Q: The target is the basic phospholipase A2 beta-bungarotoxin A-AL2 chain from Bungarus multicinctus.

Target sequence: NLINFMEMIRYTIPCEKTWGEYADYGCYCGAGGSGRPIDALDRCCYVHDNCYGDAANIRDCNPKTQSYSYKLTKRTIICYGAAGTCARIVCDCDRTAALCFGNSEYIERHKNIDTKRHCR

Starting minibinder: MSKKTRKKVEKLLKKYNDLLDKLQETYNKRVKENGGSLPEKEIKEFAELAEFILESAGHDIREEIKKD

A model of the two together, with the target as the first chain:
Amino acid sequence: NLINFMEMIRYTIPCEKTWGEYADYGCYCGAGGSGRPIDALDRCCYVHDNCYGDAANIRDCNPKTQSYSYKLTKRTIICYGAAGTCARIVCDCDRTAALCFGNSEYIERHKNIDTKRHCR
Amino acid sequence: MSKKTRKKVEKLLKKYNDLLDKLQETYNKRVKENGGSLPEKEIKEFAELAEFILESAGHDIREEIKKD
């Protein structure tokens, strides 16, 4: 669920950043999405949005509210559960995005951009 | 963005980040107190509140930018 994802993000991003700074970034980080991702961090969000879209096609799967079992270890995230289930697929979506955020440069001028102008 | 608008957006971001921090802390406490899990209904309520806070943040920030 989104609370699980928020915990993963807090674990992987630089200590001076908060998840709110990732909630409106580029063309895809936050609500909605259009156009081409503008950088590596935005691509993390683009992939995550598509991952949720694919998971939502599973019967009775709501990626934002689906709880899953996971563990935060020293440098990684472990998802539990049977492959192909909604819980495991959503956990894998969130894990991939959180690790991607931690490995991608944050470019301050890409925060809060005018998506109508720059995301076509 | 003007300097004035940027300061207002930063204040909004701090407000909503503090709310999300509180929500995360509350969720973690409830899970721990309840032996590592919560009823599905309660989990959905937490997740929907998180989504509402994130959507409200996006809306308020975009409205503030429009005034610039």

All structures and binding outcomes here are computed, and none has been checked by experiment.

What does glutamate in place of Leu23, on the binder's first helix, do?

A: Predicted affinity is lower. Leucine rests against the target's Ile3, and a charged group probably makes a poor neighbour for that hydrocarbon side chain. The glutamate design has no reliably modelled position on the target, so its contacts are unknown.

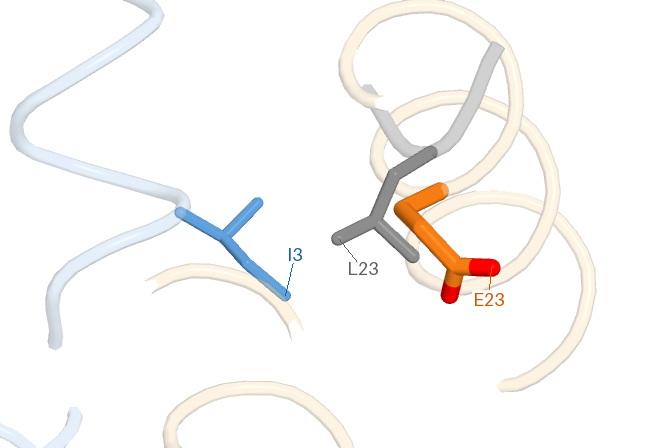
Glutamate (orange) in place of Leu23 (gray), with target Ile3 in blue. Only one of the repeated predictions is pictured each time, with dashes for its possible hydrogen bonds; only those that persist from model to model count as bonds in the text.

Q: And arginine in place of Tyr27, one turn along?

A: That is predicted to weaken binding sharply. Tyrosine hydrogen-bonds to the target's Asn1 and lies against its Ile3. Flexible, charged arginine presumably cannot do both jobs, though its placement is too uncertain to tell.

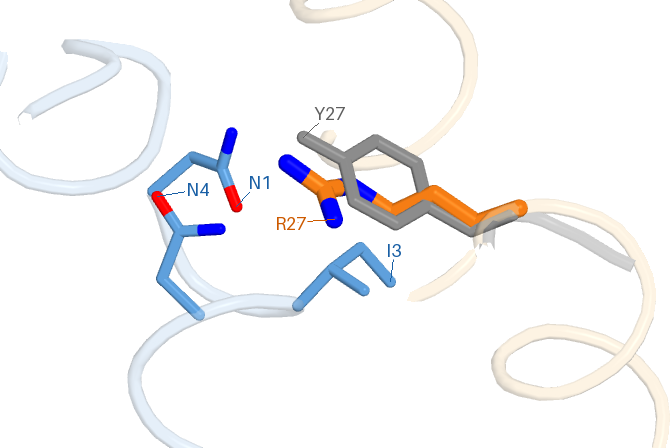
Arginine in place of Tyr27, overlaid on the earlier pose beside target Asn1, Ile3 and Asn4.

Q: What about leucine in place of Asn17, earlier in that helix?

A: Predicted affinity drops. Asparagine touches target Thr18 and hydrogen-bonds to both it and the backbone of target Gly20. No dependable arrangement emerges with leucine, whose side chain cannot form such bonds, which may explain the loss.

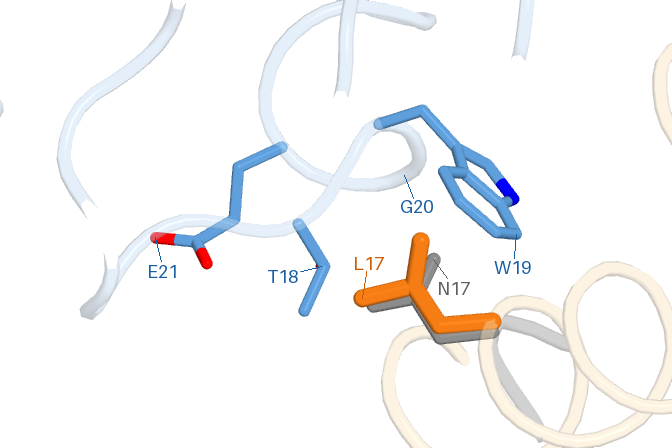
Leucine in place of Asn17, overlaid on the earlier pose beside target Thr18, Trp19, Gly20 and Glu21.

Q: How does aspartate in place of Tyr27 fare?

A: Predicted affinity is far lower, and the bound structure is uncertain. Aspartate can accept hydrogen bonds, but it is likely too short and polar to replace the ring against target Ile3. The starting design remains the baseline.

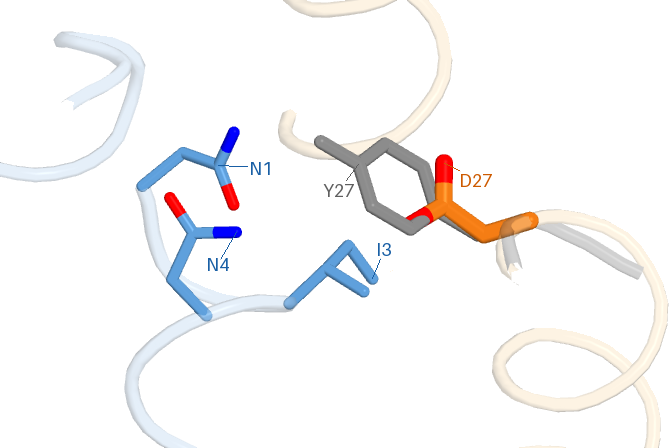
Aspartate in place of Tyr27, overlaid on the earlier pose beside target Asn1, Ile3 and Asn4.

Q: On the binder's second helix, what comes of valine in place of Ala47?

A: This substitution is predicted to strengthen binding greatly, and the design becomes the baseline. Alanine reaches only Thr65 in a target loop, while valine also meets the target's Leu2 and Lys64. Its extra methyl groups appear to fill space that alanine leaves empty. Farther along, binder Arg62 gains contact with target Asn112.

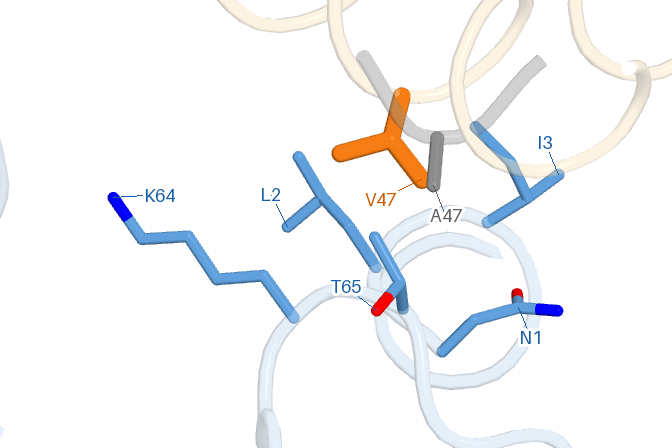
Valine in place of Ala47, among target residues including Leu2, Lys64 and Thr65.

Q: With Val47 kept, what about valine in place of Leu54 on the same helix?

A: Predicted affinity is essentially unchanged, so Leu54 stays. Both side chains lean on target Trp19, suggesting that either hydrophobic shape serves against this ring.

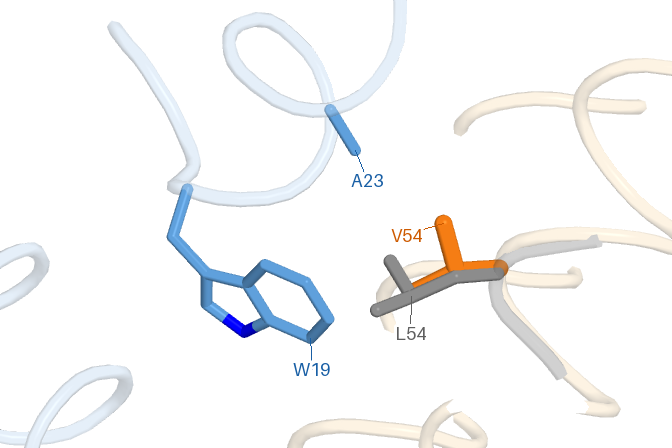
Valine in place of Leu54, near target Trp19 and Ala23.

Q: And tryptophan in place of Val47?

A: Predicted affinity falls far below the baseline's, and valine is retained. Valine fits among the target's Leu2, Lys64 and Thr65, whereas the tryptophan design cannot be placed with confidence. The site seems to have room for more than alanine but not for a double ring.

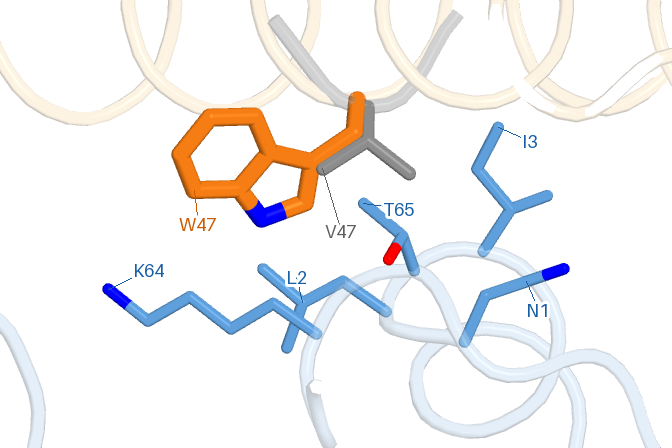
Tryptophan in place of Val47, among target residues including Leu2, Lys64 and Thr65.

Q: What happens with lysine in place of Gly58, later in the second helix?

A: Predicted affinity is higher, and Lys58 joins the baseline. Glycine only grazes target Asp24, while lysine has a side chain to lay against it. The opposite charges may help, as may lysine's greater preference for helices, but no salt bridge between the two is modelled.

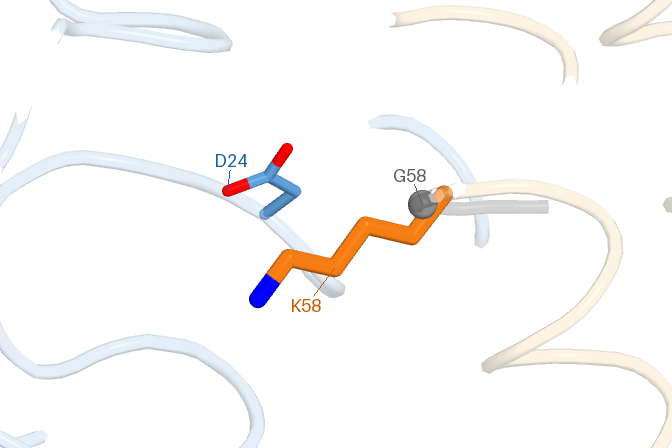
Lysine in place of Gly58, next to target Asp24.

Q: Back on the first helix, what does glycine in place of Tyr27 do?

A: It is predicted to weaken binding severely, so tyrosine stays. No trustworthy complex emerges, and glycine has no side chain to offer target Asn1 or Ile3. Taken with arginine and aspartate, this suggests that the site favors an aromatic ring with a polar tip.

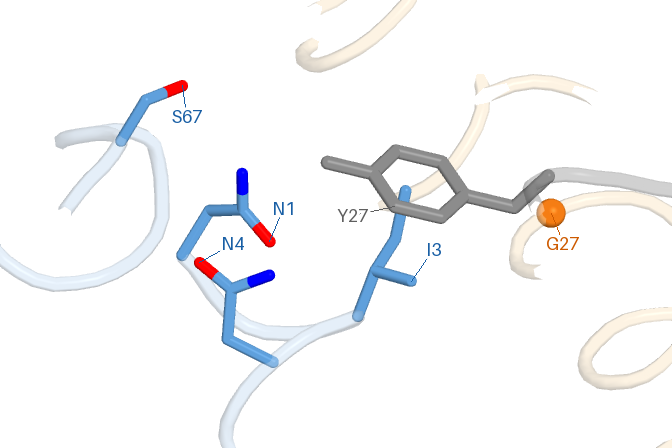
Glycine in place of Tyr27, with target Asn1, Ile3, Asn4 and Ser67.

Q: How about aspartate in place of Leu13, also on the first helix?

A: Predicted affinity rises, and Asp13 is carried forward with Val47 and Lys58. Leucine sits against target Gly20 and Glu21, whereas aspartate forms a salt bridge with target Lys111. Binder Asn17 also changes partners, giving up hydrogen bonds to the target's Thr18 and Gly20 backbone for one to its Arg10. The charge pairing plausibly drives the gain, though this rearrangement may contribute.

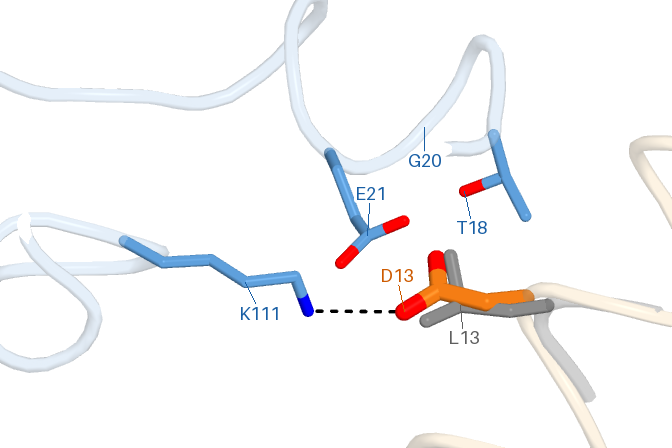
Aspartate in place of Leu13, with target Thr18, Gly20, Glu21 and Lys111.

Q: What of leucine in place of Ile43, early in the second helix?

A: Predicted affinity stays about level, and the baseline stands. Either isomer touches target Asn1. Contacts between binder Lys44 and target Thr65, and between binder Phe46 and target Ile3, disappear without evident cost.

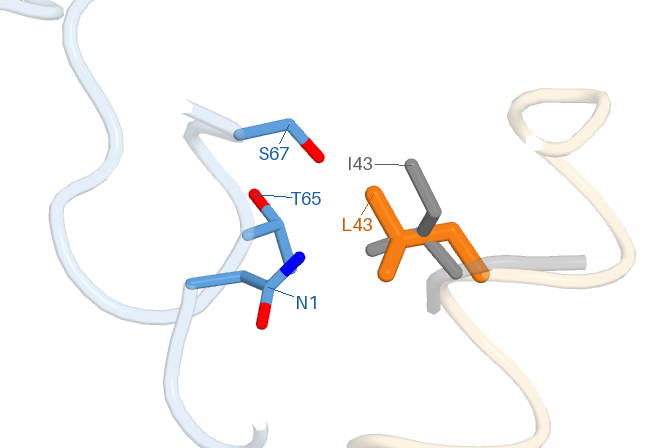
Leucine in place of Ile43, near target Asn1, Thr65 and Ser67.

Q: And glutamine in place of Ala57, on that helix too?

A: Predicted affinity is much lower, so alanine remains. Alanine has no consistent contact with the target. Glutamine hydrogen-bonds to target Arg10, but the whole binder sits differently. The longer side chain may be incompatible with the earlier arrangement, a cost that the new bond apparently cannot repay.

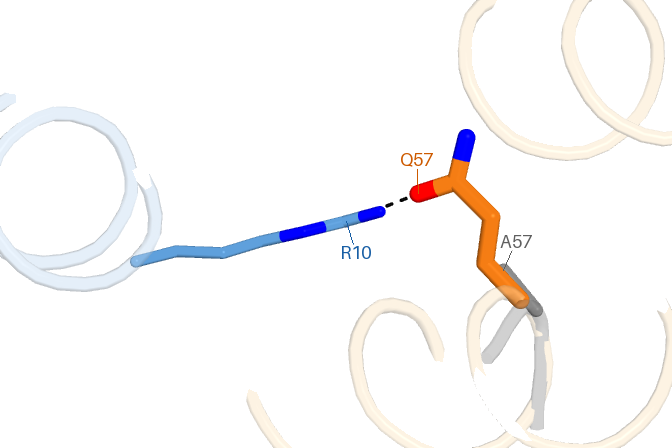
Glutamine in place of Ala57, near target Arg10, with the earlier binder overlaid on the new pose.

Q: What does glutamate in place of Gln24 do on the first helix?

A: It is predicted to weaken binding and is not kept. Glutamine rests on target Glu7 and hydrogen-bonds to its backbone. Glutamate still touches Glu7 but loses that bond and brings two negative charges together. It gains a salt bridge with target Arg10, while binder Asn17 loses its bond to that arginine. The losses seem to outweigh the new pairing.

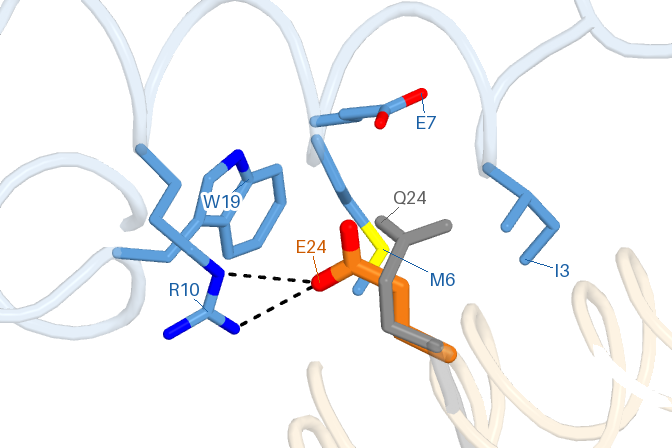
Glutamate in place of Gln24, among target residues including Glu7 and Arg10.

Q: How does tyrosine in place of Asp13 compare?

A: The two designs have similar predicted affinity, and Asp13 stays. Tyrosine trades the salt bridge for packing against the target's Gly20, Glu21 and Lys111, plus a hydrogen bond to its Asn112. Both residues make a polar link to this loop that leucine lacks, which may be what matters.

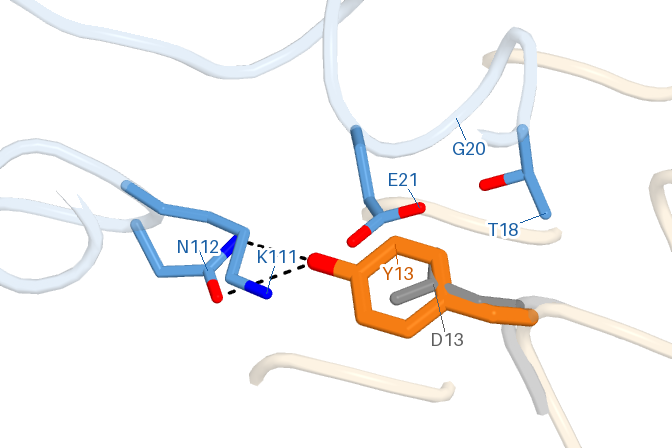
Tyrosine in place of Asp13, with target Thr18, Gly20, Glu21, Lys111 and Asn112.

Q: What about phenylalanine in place of Ile43?

A: Here predicted affinity is lower, so isoleucine is kept. Position 43 switches from target Asn1 to target Thr65, while binder Val47 does the reverse. Binder Asn17 also loses its hydrogen bond to target Arg10. The ring may be nudging valine out of its preferred seat.

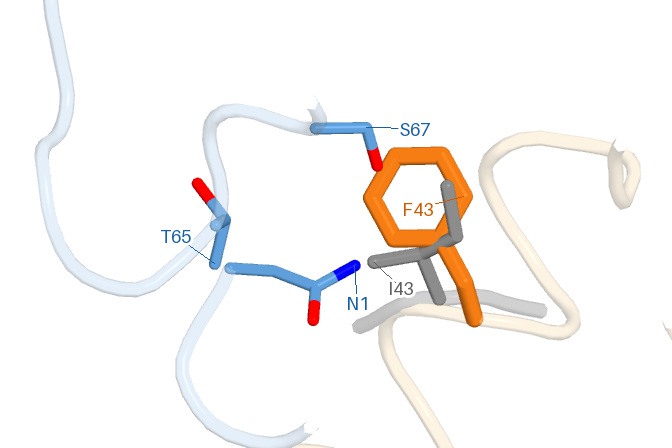
Phenylalanine in place of Ile43, near target Asn1, Thr65 and Ser67.

Q: And tyrosine in place of Ala50, on the second helix?

A: Predicted affinity hardly moves, leaving the baseline as it is. Alanine just brushes the target's Leu2, Ile3 and Met6. Tyrosine presses against these and target Trp19, to which it also hydrogen-bonds. Binder Gln24 gains contact with target Met6, and binder Tyr27 a hydrogen bond to target Asn4. However, binder Leu20 loses contact with Trp19, and binder Asn17 its bond to target Arg10, so gains and losses may cancel.

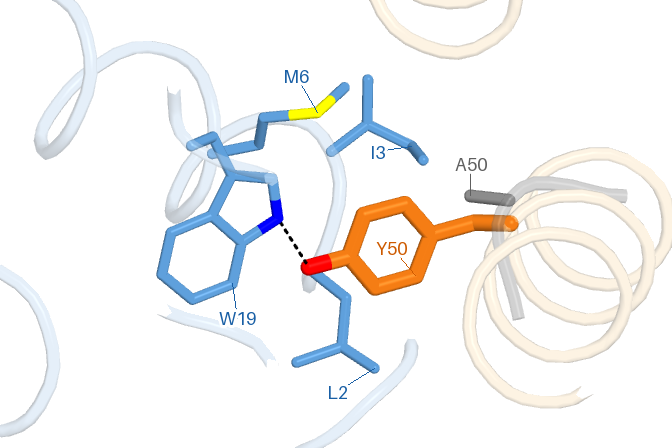
Tyrosine in place of Ala50, with target Leu2, Ile3, Met6 and Trp19.

Q: Which design comes out best overall?

A: The one with aspartate in place of Leu13, valine in place of Ala47 and lysine in place of Gly58. Its predicted affinity is far higher than the starting design's, and its interface is modelled with confidence.

Its sequence: MSKKTRKKVEKLDKKYNDLLDKLQETYNKRVKENGGSLPEKEIKEFVELAEFILESAKHDIREEIKKD

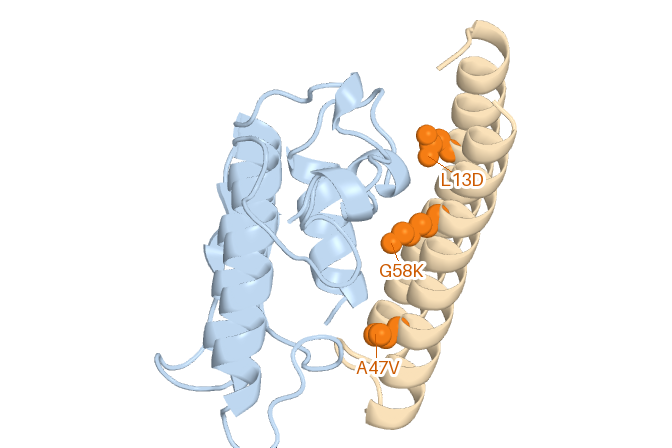
The whole complex, with the target pale blue, the binder pale orange and the substituted side chains Asp13, Val47 and Lys58 as orange spheres.

Q: What does this target want from a binder?

A: The predictions favor closely fitted packing around the target's Leu2 and Ile3. On the binder, that means a small branched residue at 47, leucine at 23, and tyrosine at 27, which also bonds to target Asn1. Position 43 takes isoleucine or leucine, 54 leucine or valine, and 50 alanine or tyrosine.

Around that core, they favor polar binder residues: hydrogen-bonding amides at 17 and 24, aspartate or tyrosine at 13 facing target Lys111, and lysine at 58 beside target Asp24. Binder Asp21, Glu51 and Arg62 form modelled salt bridges with target Arg10, Lys64 and Asp24 respectively, though no substitution tests them.

The predictions argue against replacing Tyr27, placing negative charge at 23 or 24, putting bulky rings at 43 or 47, or lengthening Ala57 to glutamine. Added contacts seem to help only when they outweigh those they disturb.